The starting design is a 68-residue minibinder that lays its second and third helices against a kinesin light chain sequence from Rotaria.

Target: MGDYSKSLEFYEKSIKIKETSLPPNHPNLAISYGNIGQVYDNMGNYSKALSFLEKALAIQQKTLLPSHPHIKETMRRINNVKKV

Starting binder: SNEIKEKLFEEMAEIAKKLIKESPSIKDADDKYIEEAEKAIKKYKLDADDYEKLAMIFILAVLEHRSQ

Here is the predicted structure of the unmutated complex.
């Protein structure tokens, strides 16, 4: 349990709201998943970091061209988390 | 409307910094910060993006505090 666990729950609550109110592959969801993935990576929770970063990548691969900079950056972050 | 939200987020960042400095622990500061964030959400009818920003403000303040 982290020191700022309520703020994390608050952030995850916002994602749940978006998941129920936005279309399933909405780009805003990919952004939110990428951001919380980065937070978990900074905390050292690599399992959750990967889970959220892979959700971001899945949306991006369905909605963006394969060469899109956002796909490249998300893959870079996933690879960095896996190295640890 | 954008100016009102910008001022709110500036105030919340100041509240986060104050709570981190004055509270007996980061957990206590986190609890108090979220109470203030919930009040802001009800008062201003904030959306999910605003929720995320309010949460991120505190998390970033903690990370900055620890880097000092």
């Amino acid at each position: 349990m982290g020191d700022y666990s309520k703020s994390l729950e608050f952030y995850e609550k916002s994602i749940k709201i978006k998941e129920t109110s936005l279309p399933p592959n909405h780009p805003n969801l990919a952004i939110s998943y990428g951001n919380i993935g980065q937070v978990y990576d900074n905390m050292g929770n690599y399992s959750k970091a990967l889970s959220f970063l892979e959700k971001a990548l899945a949306i991006q691969q369905k909605t963006l061209l394969p060469s899109h900079p956002h796909i490249k950056e998300t893959m870079r972050r996933i690879n960095n988390v896996k190295k640890v | 409307s954008n100016e009102i939200k910008e001022k709110l987020f500036e105030e919340m960042a100041e509240i986060a910094k104050k709570l981190i400095k004055e509270s007996p622990s980061i957990k206590d500061a986190d609890d108090k910060y979220i109470e203030e964030a919930e009040k802001a959400i009800k008062k201003y009818k904030l959306d999910a993006d605003d929720y995320e920003k309010l949460a991120m403000i505190f998390i970033l303040a903690v990370l900055e505090h620890r880097s000092q």

Nonpolar binder side chains cover the target's Tyr4, Phe10, Tyr11 and Val39, while acidic ones pair with its Lys6 and Lys18. All structures and effects here are computed and may not reflect real binding. Each candidate makes replacements in the parent sequence, the best binder so far.

Does L63M strengthen predicted binding? The binder's Leu63 only grazes the target's Tyr4 and Asn42. Yes, predicted binding strengthens, and Met63 is kept. It rests on the target's Val39 and Asn42, perhaps because its flexible chain reaches further.

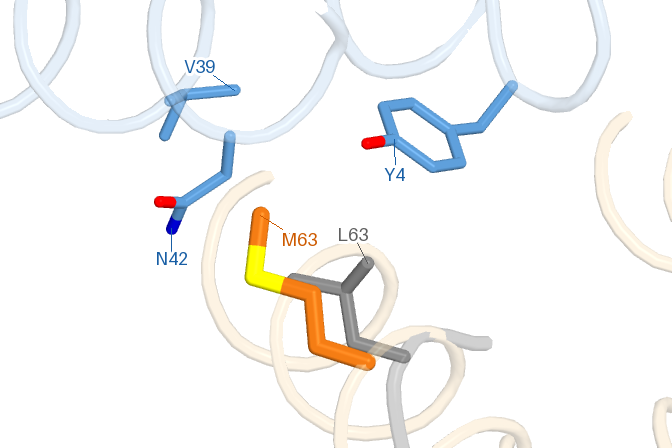
L63M beside the target's Tyr4, Val39 and Asn42, with the old side chain gray, the new one orange and target residues blue. In every panel, a dashed line is a polar contact in that particular model; the discussion ignores those that don't recur across predictions.

Which is predicted to bind more strongly, the parent sequence or a candidate with Y51E and R66E? Tyr51 lies against the target's Phe10, and Arg66 forms a salt bridge with its Asp3. The candidate appears stronger in the model, so both replacements stay. Glu51 makes little contact, while Glu66 meets the target's Met1 and hydrogen-bonds to its Gly2 backbone. That bond may help, but neither replacement is tested alone.

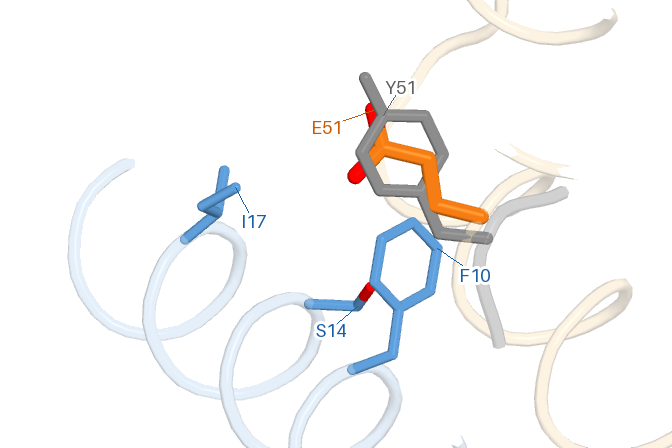
Y51E with the target's Phe10, Ser14 and Ile17.

Can I26M, D30M, E52L and A55H improve computed affinity? Ile26 touches the target's Gly2 and Asp3, Asp30 hydrogen-bonds to its Ser5–Ser7 backbone, Glu52 pairs with its Lys18, and Ala55 sits against its Phe10 and Tyr11. No, predicted affinity drops sharply, and no reliable pose emerges. Removing two polar anchors at once is a plausible cause.

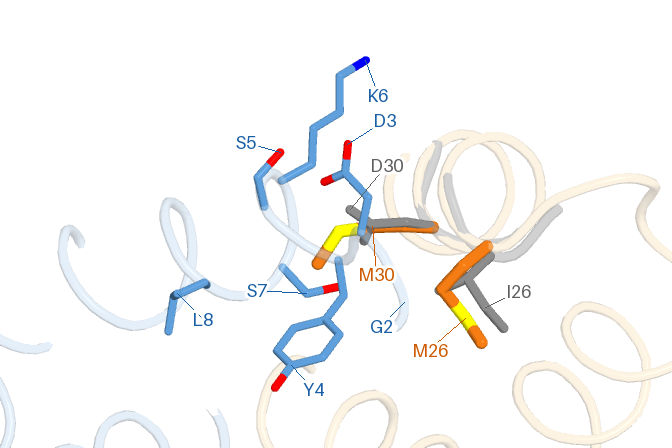
D30M and I26M overlaid on the parent's pose, near target residues Gly2 to Leu8.

Is the M63L candidate modelled as tighter or looser than the parent sequence? It takes methionine away from the target's Val39 and Asn42. Neither; predicted affinity roughly matches, and Met63 stays. Leucine retains only the Asn42 contact, so methionine's earlier advantage may be modest or depend on the surrounding sequence.

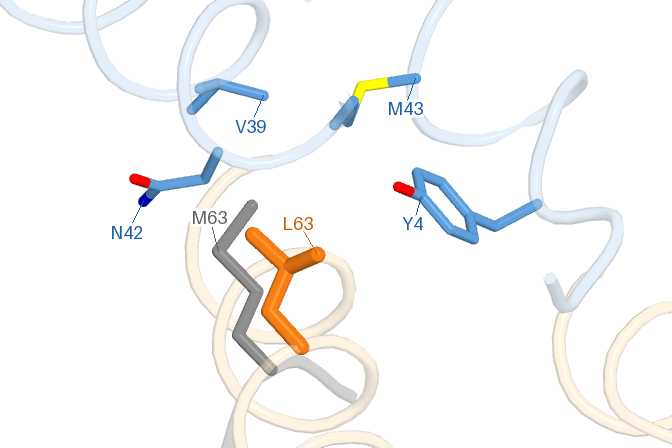
M63L with the target's Tyr4, Val39, Asn42 and Met43.

In which direction do I34T, E51K, F58L and M63F push expected binding? On the target, Ile34 covers Lys6, Ser7 and Phe10, Glu51 brushes Phe10, Phe58 meets Tyr4 and Ser7, and Met63 meets Val39 and Asn42. Steeply downward, the model predicts. Lys51 and Phe63 add contacts, but Thr34 loses the target's Phe10 and Leu58 its Tyr4. Uncovering those rings may outweigh the gains.

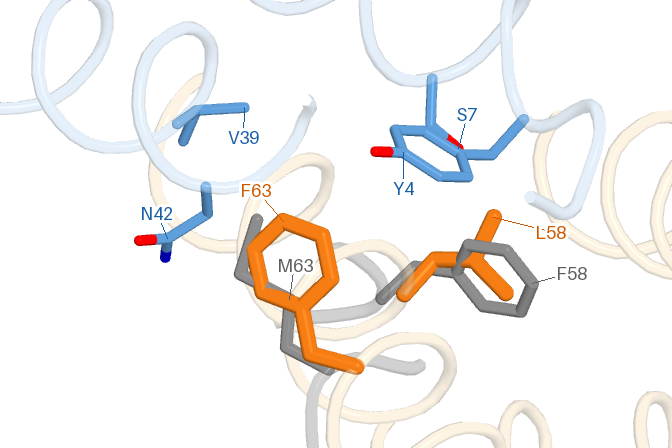
M63F and F58L with the target's Tyr4, Ser7, Val39 and Asn42.

Do A48E, F58Y, V62F and E66I strengthen modelled binding? Ala48 nestles against the target's Ile17 and Lys18, Phe58 and Val62 touch its Tyr4, and Glu66 bonds to its Gly2. No, predicted binding gets far weaker, with no trustworthy placement. Three side chains grow, so crowding is one possibility.

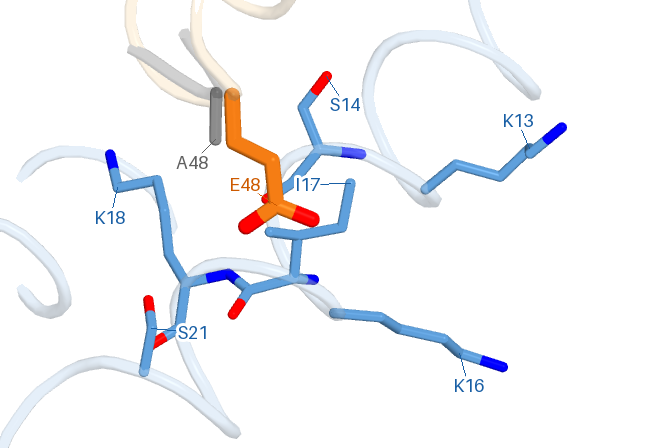
A48E overlaid on the parent's pose, near the target's Ser14, Ile17 and Lys18.

Which ranks higher, the parent sequence or a candidate carrying K27Y, E52V, M56H and M63G? Lys27 shares a backbone hydrogen bond with the target's Asp3, Glu52 pairs with its Lys18, and both methionines touch its Val39. The parent is predicted to bind far more strongly. The candidate's position is uncertain, perhaps because it gives up a salt bridge and nonpolar packing together.

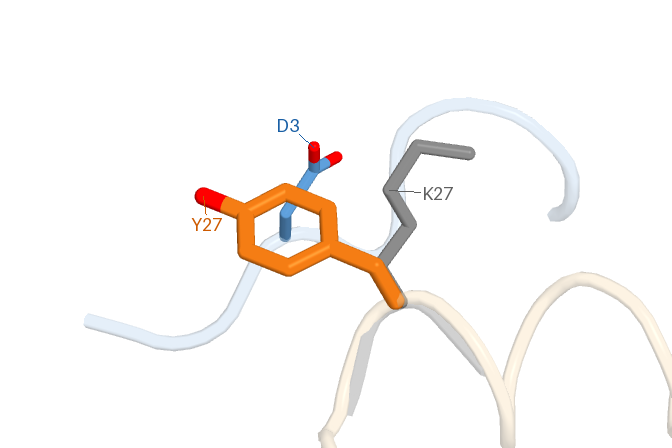
K27Y overlaid on the parent's pose, beside the target's Asp3.

Would I26R, K27R, M56V and M63T improve predicted affinity? Ile26 and Lys27 adjoin the target's Asp3, while Met56 and Met63 share its Val39. No, computed affinity falls heavily, leaving no dependable pose. Short, branched side chains may not reach where the methionines do, though the arginines could also be responsible.

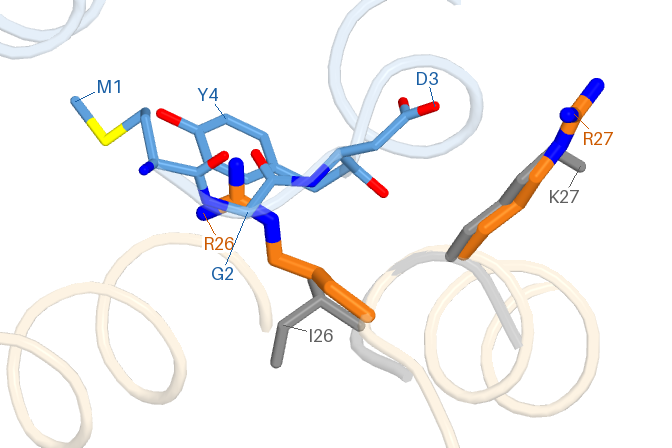
I26R and K27R overlaid on the parent's pose, near target residues Met1 to Tyr4.

Is E52M alone expected to make a tighter or a looser binder? Glu52 hydrogen-bonds to the target's Tyr11 and Ser32 and forms a salt bridge with its Lys18. Looser, in the prediction. Methionine touches all three, plus the target's Ser14 and Ile15, but makes none of those polar bonds. The site seems to value a carboxylate over extra packing.

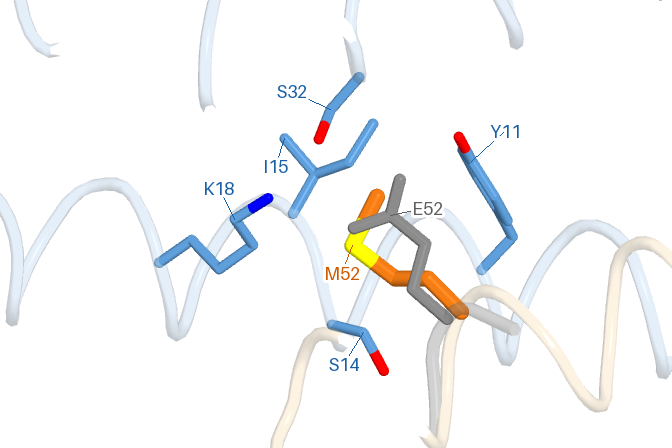
E52M with the target's Tyr11, Ser14, Ile15, Lys18 and Ser32.

Which way do E38R, E52I, V62Y and E66Q move computed binding? On the target, Glu38 touches Phe10, Glu52 pairs with Lys18, Val62 meets Tyr4, and Glu66 bonds to Gly2. Far downward, by the model, which cannot place the binder reliably. Losing Glu52 probably contributes, though three other positions also change.

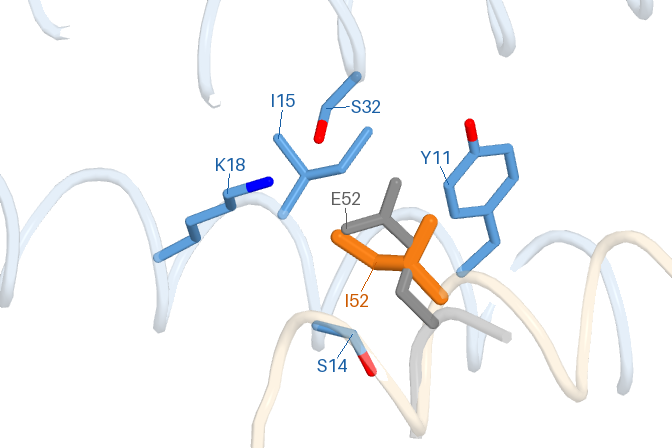
E52I with the target's Tyr11, Lys18 and Ser32.

Do D30N, I41V, E52L and M63E strengthen predicted binding? Asp30 bonds to the target's Ser5–Ser7 backbone, Ile41 touches its Phe10, Glu52 its Lys18, and Met63 its Val39. No, expected binding is much weaker, and no clear pose forms. Two acidic anchors lose their charge while a nonpolar contact gains one, and any of these could matter.

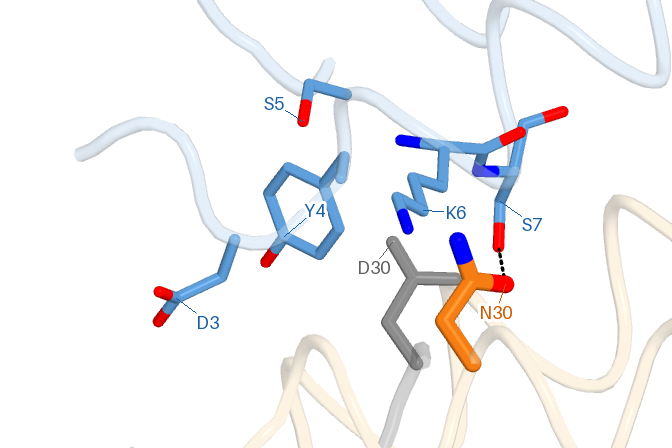
D30N with target residues Asp3 to Ser7.

How does a candidate with I4E, K27E, I34L and K42E rank against the parent sequence? The binder's Ile4 and Lys42 make no lasting target contact, Lys27 bonds to the target's Asp3 through the backbone, and Ile34 covers its Lys6, Ser7 and Phe10. The candidate is predicted to be stronger, and all four replacements carry forward. Leu34 keeps the same partners, and Glu27 keeps the backbone bond despite bringing like charges together. The contacts do not explain the gain.

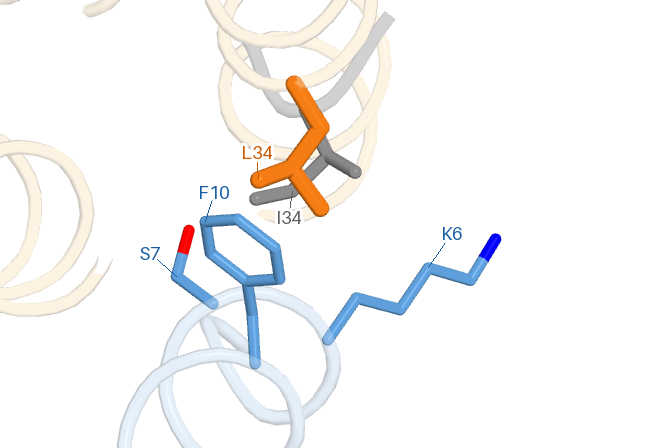
I34L with the target's Lys6, Ser7 and Phe10.

Can I26A, E51D, M56I and E66G improve expected affinity? On the target, Ile26 now spans Gly2 to Tyr4, Glu51 touches Phe10, Met56 meets Tyr11 and Asn35, and Glu66 reaches Met1 and Gly2. No, modelled affinity drops greatly, with no convincing pose. Every side chain gets shorter, which may thin the interface too much.

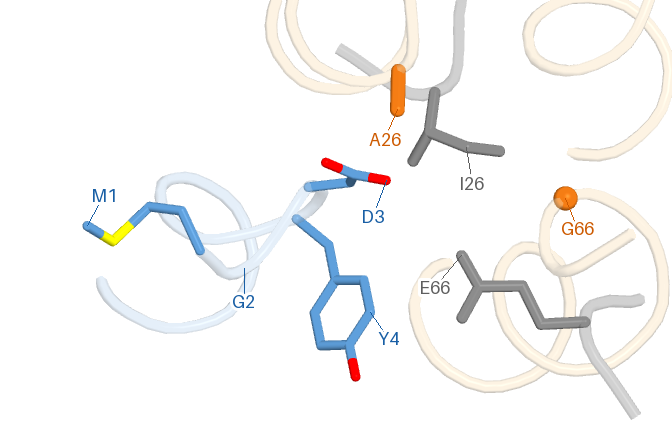
I26A and E66G overlaid on the parent's pose, near target residues Met1 to Tyr4.

Is the D30I candidate modelled as tighter or looser than the parent sequence? Asp30 hydrogen-bonds to the backbone of the target's Lys6 and Ser7, and to the Ser7 side chain. The candidate is predicted to be far looser, and this single replacement leaves the pose unresolved. Aspartate probably caps the start of the target's helix by accepting bonds from exposed backbone NH groups, which isoleucine's side chain cannot do.

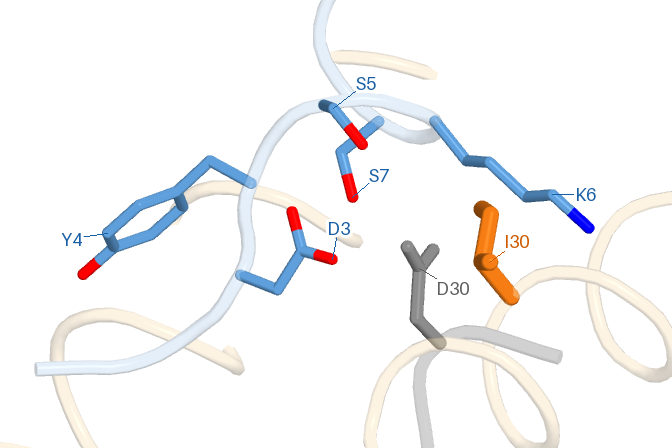
D30I with target residues Asp3 to Ser7.

In which direction does A48G push predicted binding? Ala48 sets its methyl group against the target's Ile17 and Lys18. Sharply downward, the model suggests. Gly48 loses both contacts and only skims the target's Ser14. The missing methyl likely leaves a gap, and glycine may also loosen the binder's third helix.

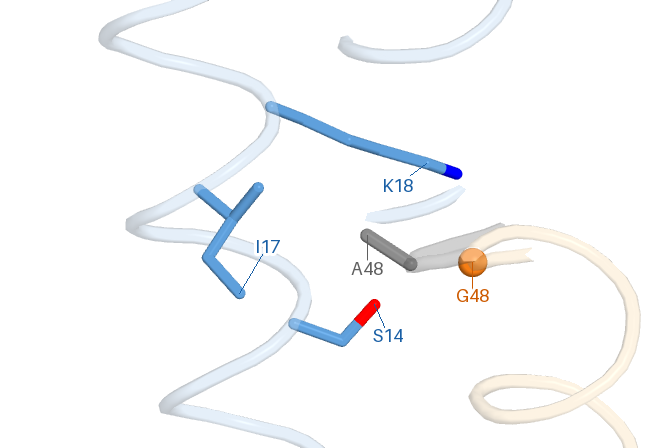
A48G with the target's Ser14, Ile17 and Lys18.

Do E27N, E51V, I59V and E66Y strengthen computed binding? On the target, Glu27 adjoins Asp3, Glu51 touches Phe10, Glu66 bonds to Gly2, and Ile59 fits among Tyr4, Ser7, Leu8, Tyr11 and Val39. No, predicted binding gets much weaker. Asn27, Val51 and Tyr66 retain their predecessors' partners, but Val59 loses the target's Leu8 and Tyr11. That makes it a suspect, though an unproven one.

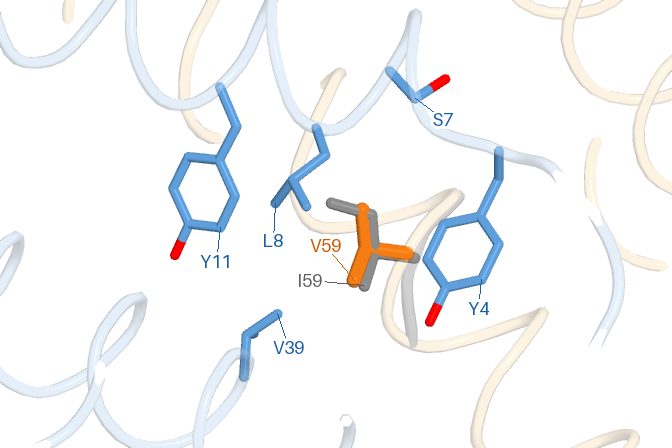
I59V with the target's Tyr4, Ser7, Leu8, Tyr11 and Val39.

The best design overall carries I4E, K27E, I34L, K42E, Y51E, L63M and R66E. It is predicted to bind far better than the start, with a confidently modelled interface.

Final binder: SNEEKEKLFEEMAEIAKKLIKESPSIEDADDKYLEEAEKAIEKYKLDADDEEKLAMIFILAVMEHESQ

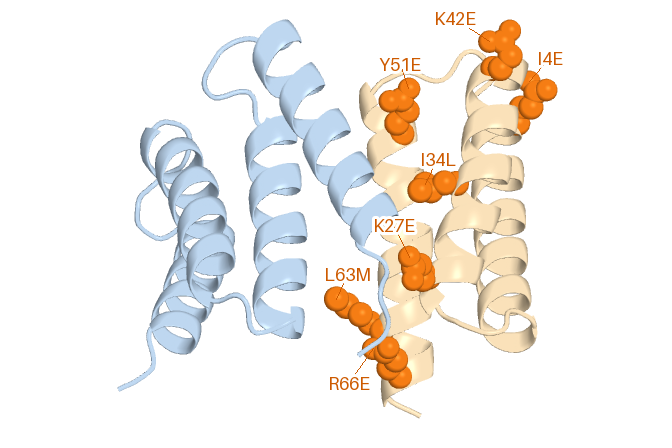
The final complex, with the target pale blue, the binder pale orange and side chains that differ from the start as orange spheres.

For this target, the predictions favor a nonpolar center held by acidic anchors. Single replacements give the clearest support for three binder residues: Asp30 at the start of the target's helix, Glu52 by its Lys18 and Ser32, and Ala48 against its Ile17. The binder's Asp31 and Asp49 add salt bridges to the target's Lys6 and Lys18.

The evidence for the center comes mostly from grouped replacements. It favors leucine or isoleucine at binder position 34 over the target's Phe10, Phe58 against its Tyr4, and Ile59 and Met56 by its Tyr11. Binder position 63 accepts methionine or leucine. The predictions argue against nonpolar side chains at binder positions 30 and 52, glycine at 48, and shortening several packing side chains at once.